Antibody substitutions at the surface of a bacterial methyltransferase

The target is a methyltransferase from Gammaproteobacteria, possibly a single domain of the full protein. The binder is an antibody Fv made of a heavy chain (HC) and a light chain (LC), with residues numbered sequentially along each chain shown.

Target sequence: WLASEPARILDLCTGSGCIGIGAADVFPEAEVVLADLSFEALEVANQNIERHGLDGRVYSVQGDGFGGLPGQRFDLILSNPP

Starting antibody: VH: QVQLQHSGGGLEQPGGSLRISCAASGFTVYEYPMSWVRQAPGKGLQWVSTIIPFSDTTHYADSVRGRFTVSRDTSKNMVYLQMNSLRVEDTALYYCVKRRPASAFWGQGTLVTVSS VL: DIQMTQSPATLSVSPGETVTLSCRASQSIKRVLAWYRHKAGQAPMILVSGASKLASGAPARFSGSGYGTEFTLTITSLQSEDFAVYYCLQLKRLLGTFGQGTKVEVK

Modelled complex:
């Protein structure tokens, strides 16, 4: 163990949640927040969270990632903006 | 720096109601899964309920579903467990838990006793 | 939901011994499992996270292994503070599930 693993990960503009869900698999101790402005995208993301059984540590939120999460500290921010 | 201060425990009769509380400092309760865990005398640990961050979605153990309600007050940074229709088997030390995937912070708990 | 089964229920051992505790999940939880030591009068202490990662502040004599449904905790060279109850906890789902506990007691 040579580097800290992230404890809280933000997947900004997550879309289907694919990247954030993949990060949750890589980092089994991390909380992952999937943020998107699109309600339709988050419906898909929520289906994927449930299918992978990750509801205990992966959460979706509608917002731009910072406007809905003031004062939040993330150890890793993933972004795939359009 | 994280602290969880419990209150509201005590003695109730079967069928009664009681609200226990957890005051948090060092973090914002809205942003973490907050849970209640209990230990009945001479028994193991039991996960009772969880409230999801950034929403009001809640989950309950089968033994308390329909009788217990977990909630929070973000302005006071408090978590509550409203316990209705209490049964003798609800007698336990109740812990408020700040949940992370593999890291949970626990206070010392509050005792709830249900007896006739 | 996900049931966690621990064995043995009780283990009687002497200080300095090496012991292995087992935990089985009713369905795959991959590696989303934590081990706790619970001493009477104290809050539970995390020992291992992610099935095999030693938690910060946990003594090096603890080690975990496993994936999927079968998990073990090994304690080498038991110390006096290790006579306690040990719990495994699945954290894959929002409603975590503890095993029933393994009591480690002095012989």
């Amino acid at each position: 163990w040579l580097a800290s693993e992230p404890a809280r990960i933000l997947d900004l503009c997550t879309g289907s949640g694919c990247i954030g869900i993949g990060a949750a698999d890589v980092f089994p101790e991390a909380e992952v927040v999937l943020a998107d402005l699109s309600f339709e995208a988050l419906e898909v993301a929520n289906q994927n969270i449930e299918r992978h059984g990750l509801d205990g540590r992966v959460y979706s939120v509608q917002g731009d990632g910072f406007g809905g999460l003031p004062g939040q500290r993330f150890d890793l921010i993933l972004s795939n903006p359009p | 720096q994280v602290q969880l201060q419990h209150s509201g425990g005590g003695l109730e009769q079967p069928g009664g109601s009681l609200r226990i509380s957890c005051a948090a400092s060092g973090f914002t309760v809205y942003e973490y899964p907050m849970s209640w865990v209990r230990q009945a005398p001479g028994k193991g640990l039991q996960w009772v309920s969880t409230i999801i961050p950034f929403s009001d979605t809640t989950h309950y153990a089968d033994s308390v579903r329909g009788r217990f309600t977990v909630s929070r007050d973000t302005s006071k940074n408090m978590v509550y467990l409203q316990m209705n229709s209490l049964r003798v088997e609800d007698t336990a030390l109740y812990y408020c838990v700040k949940r992370r995937p593999a890291s949970a912070f626990w206070g010392q708990g509050t005792l709830v006793t249900v007896s006739s | 939901d996900i049931q966690m089964t621990q064995s043995p229920a009780t283990l009687s051992v002497s200080p300095g011994e090496t012991v292995t505790l087992s935990c089985r999940a009713s369905q795959s939880i991959k590696r989303v499992l934590a081990w706790y030591r619970h001493k009477a009068g104290q809050a539970p202490m995390i020992l291992v996270s992610g099935a095999s990662k030693l938690a910060s502040g946990a003594p090096a004599r603890f080690s975990g292994s496993g994936y999927g449904t079968e998990f073990t905790l090994t304690i080498t060279s038991l110390q006096s503070e290790d006579f306690a109850v040990y719990y495994c906890l699945q954290l894959k789902r929002l409603l975590g599930t503890f095993g029933q506990g393994t009591k480690v007691e002095v012989k």

The site on the target combines strand residues R8, E31, V33, Y59, S60 and V61 with loop residues that include P28, E29, G53, D55, G56, R57, F66 and R73. Every structure and binding outcome here is computed, not measured. Each step makes its substitutions in the parent sequence, meaning the best design so far, and is compared with it.

What does HC P33H do in CDR-H1? It is predicted to weaken binding, and the parent sequence stays. The proline rests against target Y59, whereas the histidine variant cannot be placed reliably on the target. A compact nonpolar ring may suit the tyrosine better than a larger polar one, and proline may also help shape the loop.

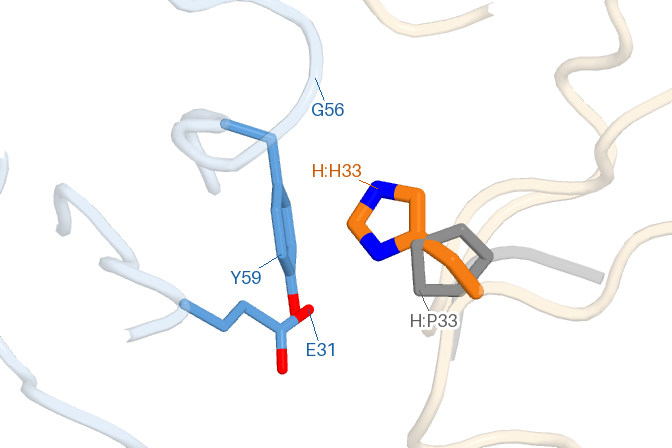
HC P33H is shown near target E31, G56 and Y59, with the old side chain gray, the new one orange and target residues blue. Throughout, dashed lines are the polar contacts of just the one model drawn; the text counts only contacts that most of the models share.

How does HC F54M fare together with LC S49N? The pair is computed to be unfavorable and is dropped. In the parent sequence, HC F54 in CDR-H2 grazes target R8 and V33, and the framework residue LC S49 hydrogen-bonds to target E29. The variant has no dependable binding geometry, so the cost could lie in losing the aromatic ring, replacing the small hydroxyl side chain, or both.

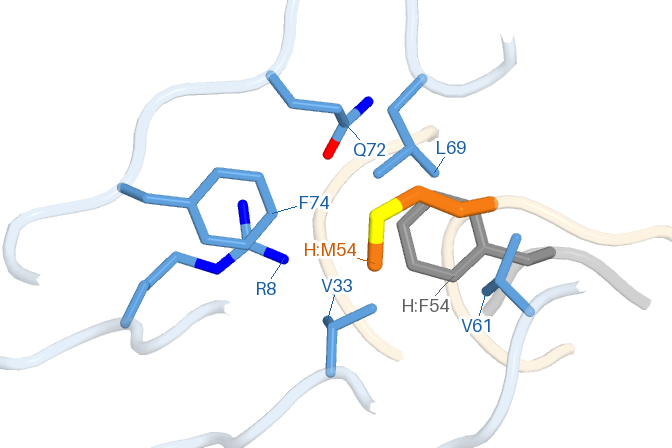
HC F54M is shown with target R8, V33, V61, L69, Q72 and F74.

What happens with valines in CDR-H1 and CDR-L3, as HC Y32V/LC L94V? The combination is predicted to be tolerated, but without a gain it is not kept. HC position 32 gives up its contact with target R8. LC V94 lies against target D55 as the leucine does and adds a backbone hydrogen bond to it, while HC F54 reaches target Q72. These changes may offset one another, or each may matter little.

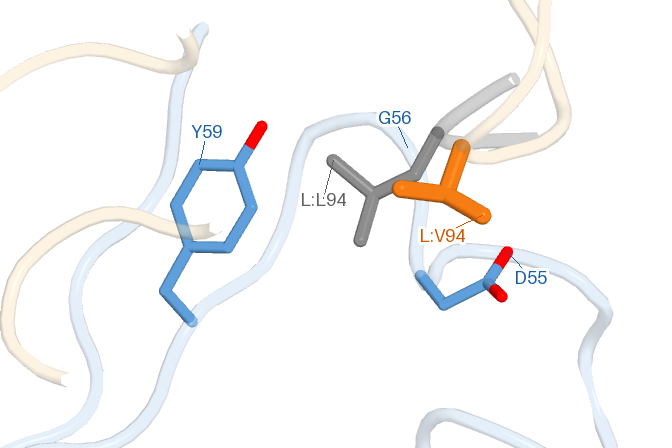
LC L94V is shown beside target D55, G56 and Y59.

What is the effect of LC R93Y in CDR-L3? The variant scores below the parent sequence and is set aside. The arginine forms salt bridges with target E50 and D55 and lies against D55. With tyrosine, the modelled complex becomes uncertain. The likely reason is that a neutral ring cannot replace a positive charge between these acidic residues.

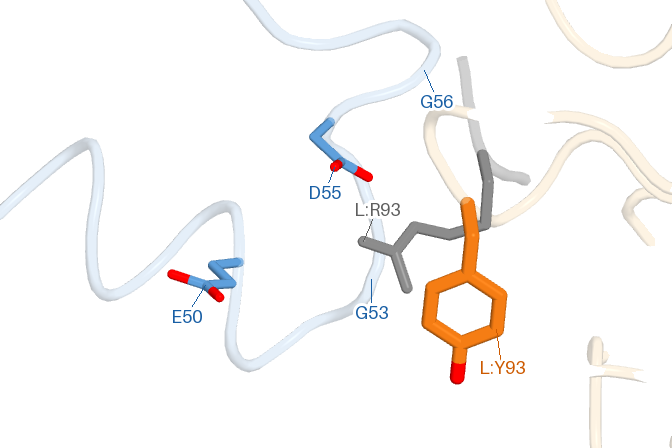
LC R93Y is shown with target E50, G53, D55 and G56.

What about HC Y32T on its own? Predicted binding is essentially unchanged, and the parent sequence stands. Like valine, threonine makes no lasting contact with the target, so the tyrosine's contact with target R8 disappears. Elsewhere, HC R100 gains a hydrogen bond to the backbone of target E29. Both small replacements suggest that the ring at position 32 is dispensable.

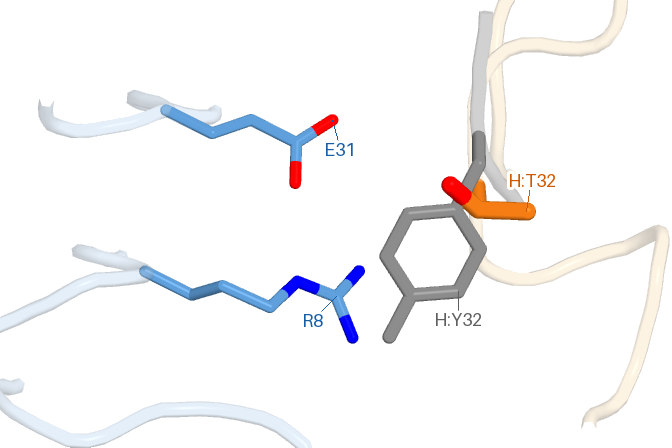
HC Y32T is shown near target R8 and E31.

How does HC R100K/LC L94P compare? It is predicted to be advantageous and becomes the parent sequence. Neither arginine nor lysine at position 100 in CDR-H3 holds a steady target contact here. LC P94 keeps the leucine's contact with target D55 and extends it to G56, and HC F54 gains contact with target V61. LC R93 loses its salt bridge to target E50 and its close fit against D55, though it still pairs with that residue's charge. Proline may steady CDR-L3 against the target loop, but this step does not separate the two substitutions.

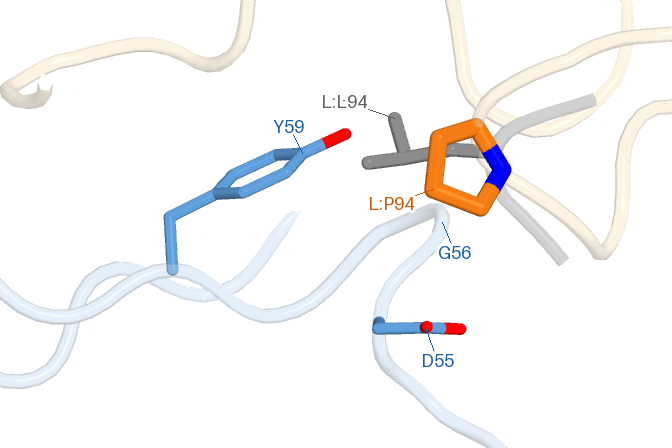
LC L94P is shown beside target D55, G56 and Y59.

What does LC K92L do in the same loop? It scores level with the parent sequence and is not adopted. The backbone of the lysine hydrogen-bonds to that of target G56, while the leucine only brushes target G56 and R57. Neighboring LC R93 also loses its salt bridge to target D55. The contacts do not explain why these losses cost so little.

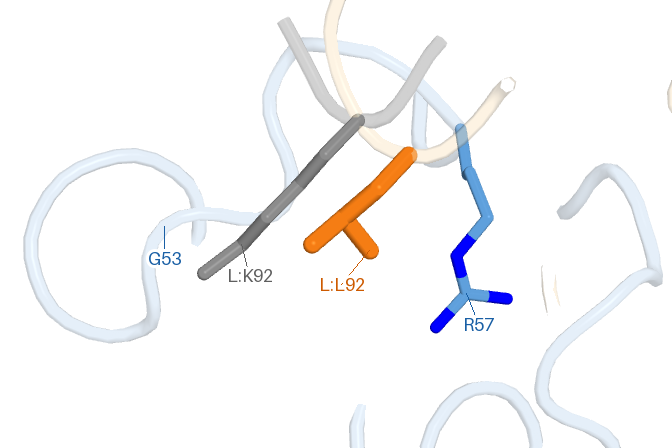
LC K92L is shown with target G53 and R57.

What follows from HC Y32F/LC G50D? This pair is predicted to be severely damaging, so it is discarded. In the parent sequence, HC Y32 contacts target R8 and LC G50 in CDR-L2 just reaches target E29. No reliable complex emerges for the variant. Since position 32 accepts more drastic changes, suspicion falls on the aspartate, which would add bulk and negative charge beside a glutamate, although it is not tested alone.

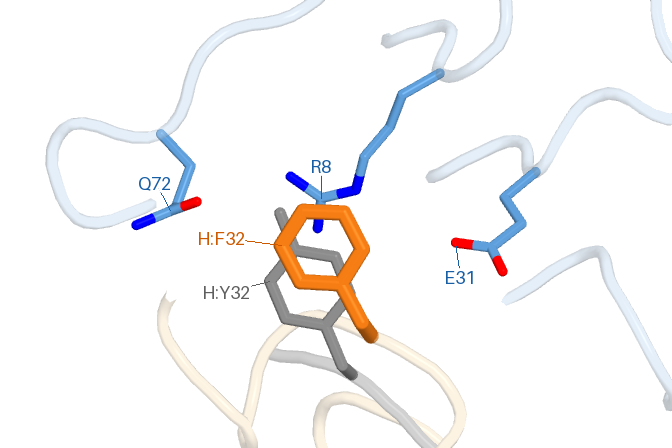
HC Y32F is shown near target R8, E31 and Q72.

What comes of HC P101I/A104S in CDR-H3? The pair is predicted to strengthen binding and is carried forward. The proline contacts target E29, A30 and E31, whereas the isoleucine spans target E29 and R57. Position 104 has no stable target contact as either alanine or serine. A branched hydrocarbon may fit well against the nonpolar stems of those charged side chains, but an indirect contribution from the serine cannot be excluded.

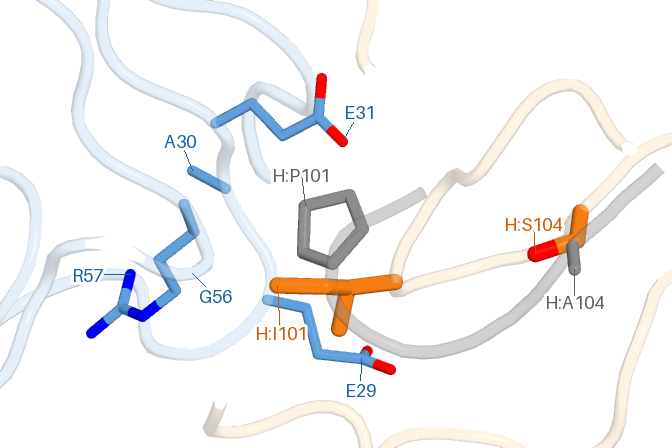
HC P101I/A104S is shown with target E29, A30, E31, G56 and R57.

How does HC I101L perform alongside LC R31Y? It scores far below the parent sequence, which is retained. HC L101 still meets target E29 and R57, and LC Y31 in CDR-L1 still meets target P28. HC E31 gains contact with target Q72, while HC F54 loses target F66. These modest shifts do not account for so large a drop. The altered branching at HC 101 or the lost positive charge at LC 31 could be responsible.

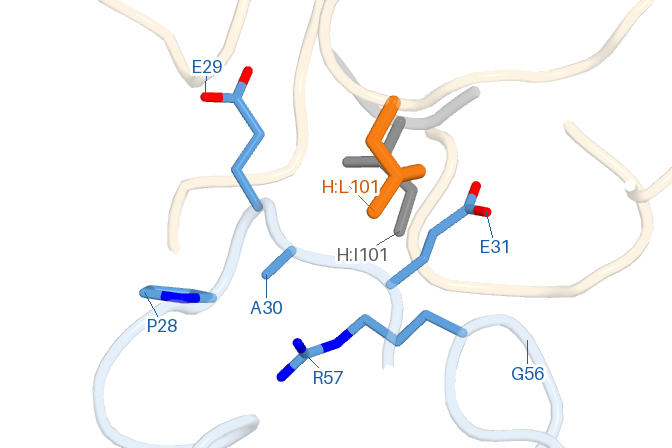
HC I101L is shown among target P28, E29, A30, E31, G56 and R57.

What is the result of HC E31T in CDR-H1? It is computed to be unfavorable and is not kept. The backbone hydrogen bond to target R8 survives, and the threonine also touches and hydrogen-bonds to target Q72, but HC F54 loses target F66. Added contacts need not mean a better design. The glutamate's negative charge may be worth more in a region that holds target R8 and R73.

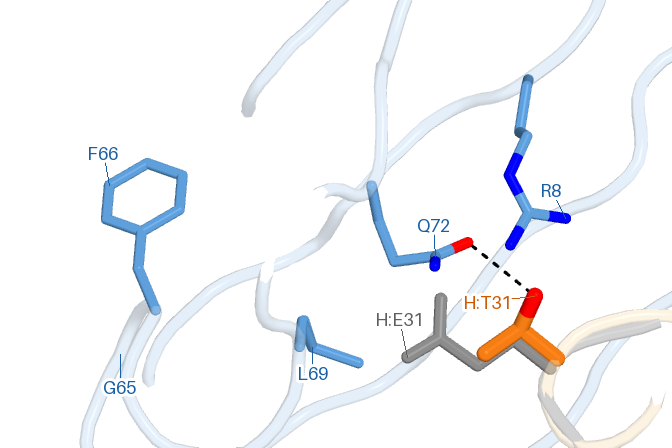
HC E31T is shown with target R8, G65, F66, L69 and Q72.

What happens when LC R31D reverses a charge in CDR-L1? The substitution is predicted to weaken binding, leaving the parent sequence in place. The arginine lies against target P28, which the short aspartate scarcely reaches, and a new contact between HC P33 and target E31 does not make up the difference. With target D25 and E29 nearby, a long positive side chain plausibly suits this spot, a reading that also fits the tyrosine variant.

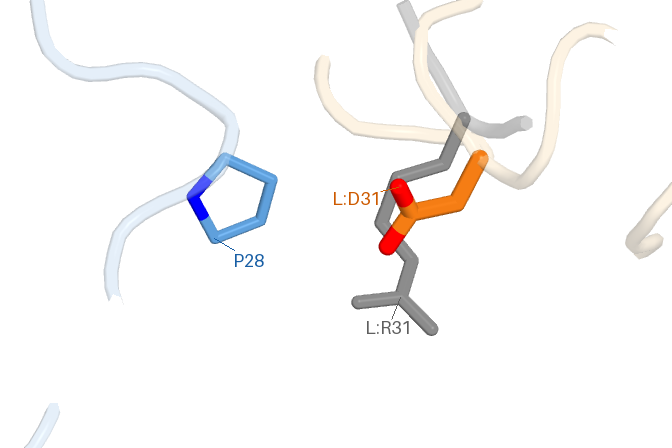
LC R31D is shown next to target P28.

And the opposite reversal, HC E31K? This is computed to be strongly unfavorable and is dropped. The lysine keeps the backbone hydrogen bond to target R8, hydrogen-bonds to the backbone of target P70, and contacts P70 and Q72. HC F54 trades target F66 for L69, and salt bridges appear from HC R99 to target E31 and from LC R31 to target E5. These gains do not explain the outcome, but charge may: near the target's arginines, removing the acid is costly and reversing it is costlier still.

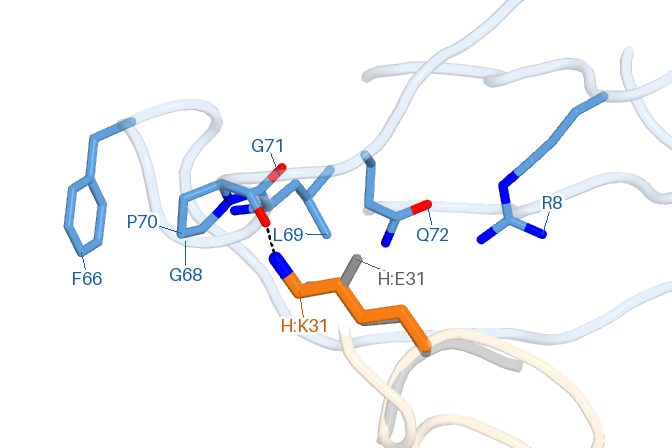
HC E31K is shown with target R8, F66, G68, L69, P70, G71 and Q72.

How does HC T28Y/F54I fare? It is predicted to weaken binding sharply and is not carried forward. HC T28 in CDR-H1 has no regular target contact, while HC F54 by now sits against a hydrophobic patch of target V33, V61 and F66. The variant's position on the target is uncertain. This result and the methionine variant both fit a preference for an aromatic ring at 54, though each includes another substitution.

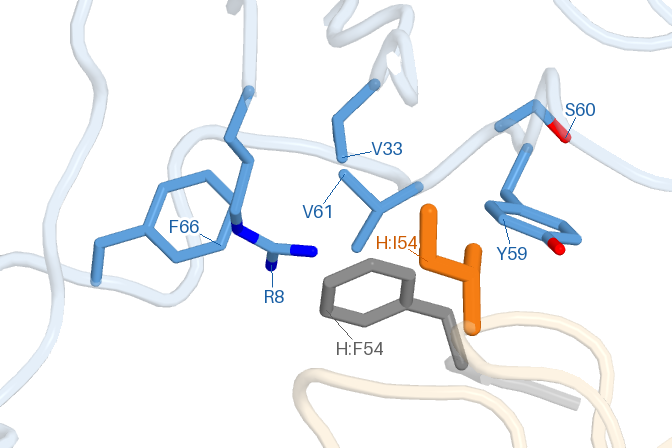
HC F54I, with the variant laid onto the earlier design's pose, is shown near target R8, V33, Y59, S60, V61 and F66.

What does HC R99N do in CDR-H3? It is predicted to be highly damaging, so the parent sequence holds. The arginine hydrogen-bonds to the backbone of target G56, but the asparagine loses that bond and only skims target E31. New contacts elsewhere, from HC P33 to target E31, LC R31 to target E5 and LC V32 to target P28, fail to compensate. Arginine's reach and charge probably both matter here.

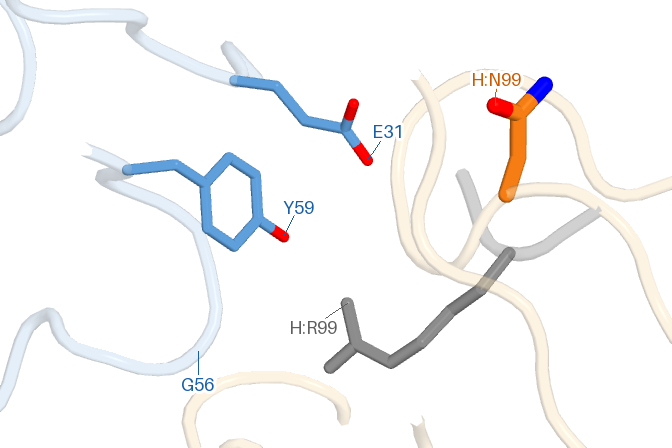
HC R99N is shown near target E31, G56 and Y59.

What about HC K100R, which restores the starting residue? It is computed to be favorable and gives a new parent sequence. Where the lysine hardly meets target E31, the arginine lies against it and forms a salt bridge, and HC I101 gains contact with the same glutamate. The broad guanidinium group seems the better partner for this carboxylate. Arginine has no such contact in the starting design, so its value may depend on the altered loop. The result also hints that LC L94P drives the earlier gain, although the background differs.

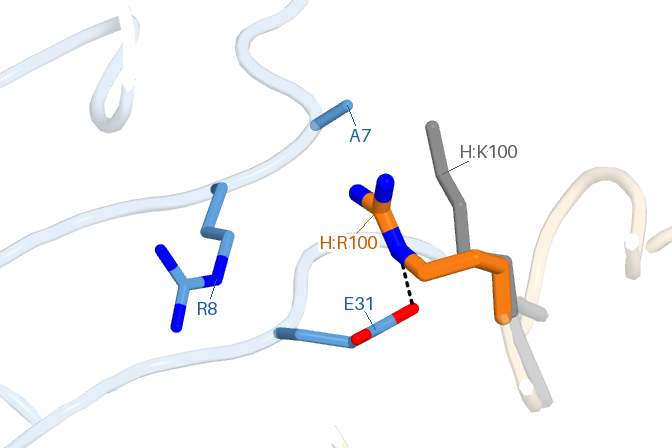
HC K100R is shown with target A7, R8 and E31.

What is the effect of LC K53P/K92G? The pair scores below the parent sequence and is set aside. In CDR-L2, the proline loses the lysine's faint contact with target E29. In CDR-L3, the glycine loses a hydrogen bond to the backbone of target G53 and only brushes G53 and G56. LC R93 gives up its salt bridge to target D55, while LC K30 gains one to target D25. Because LC K92L loses the same D55 bridge without penalty, changed backbone flexibility in either loop is a plausible cause.

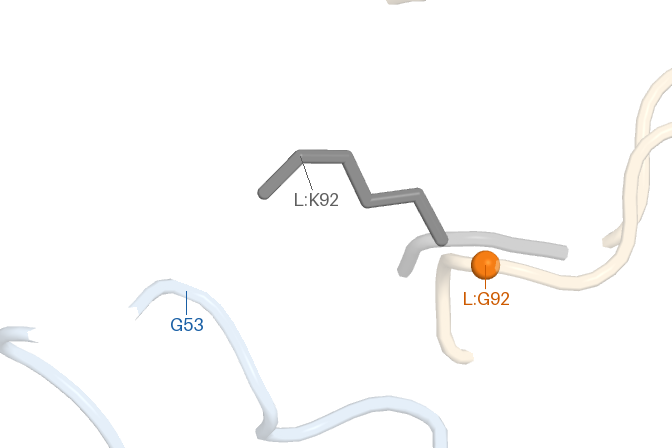
LC K92G is shown beside target G53.

How does HC E31Y/Y32W compare? It is predicted to be damaging and is not adopted. HC W32 contacts target R8 as the tyrosine does. HC Y31 keeps the backbone hydrogen bond to R8 and meets target P70 and Q72, but lacks the salt bridge that the glutamate now makes with target R73. HC F54 gains target Y59 and L69, while HC R100 and I101 both lose target E31. The missing acid fits the other results at position 31, though the bulky tryptophan may contribute.

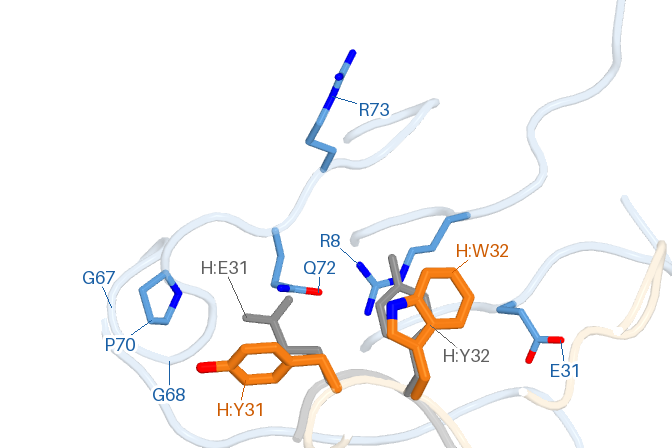
HC E31Y/Y32W is shown with target R8, E31, G67, G68, P70, Q72 and R73.

The best design overall differs from the start by HC P101I/A104S/LC L94P, with HC position 100 back to arginine. It scores far above the starting antibody, and its predicted interface is moderately confident.

Final antibody: VH: QVQLQHSGGGLEQPGGSLRISCAASGFTVYEYPMSWVRQAPGKGLQWVSTIIPFSDTTHYADSVRGRFTVSRDTSKNMVYLQMNSLRVEDTALYYCVKRRIASSFWGQGTLVTVSS VL: DIQMTQSPATLSVSPGETVTLSCRASQSIKRVLAWYRHKAGQAPMILVSGASKLASGAPARFSGSGYGTEFTLTITSLQSEDFAVYYCLQLKRPLGTFGQGTKVEVK

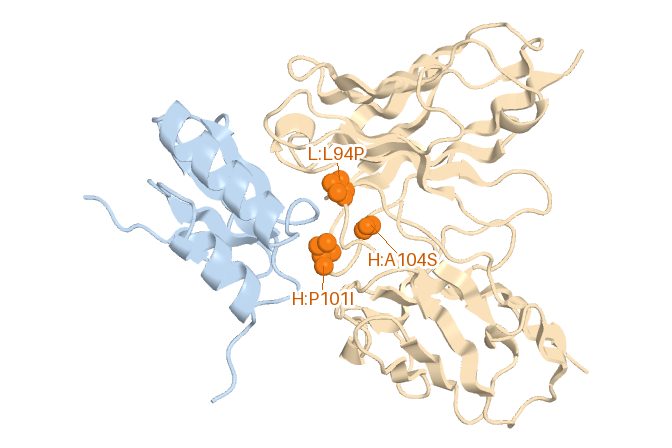
The whole final complex is shown with the target pale blue, the binder pale orange and the side chains that differ from the start as orange spheres.

Against this target, the predictions favor matched charges around a nonpolar center. The clearest preferences are HC R99, reaching the target G56 backbone and Y59; HC R100, pairing with target E31; and an acid at HC 31, near target R8 and R73. Long positive side chains are also favored at LC 31, beside target P28, and at LC 93, facing target D55. Compact HC P33 suits target Y59, which HC I52 and P53 also contact. With less certainty, since they come from paired substitutions, the predictions favor phenylalanine at HC 54 against target V33 and V61, isoleucine at HC 101 against target E29, E31 and R57, proline at LC 94 against target D55 and G56, and small residues at LC 49 and 50 that hydrogen-bond to target E29. HC 32 accepts smaller side chains and LC 92 accepts leucine. The predictions argue against a positive charge at HC 31, acids near target P28 and E29, and trading a well-placed charge for extra contacts.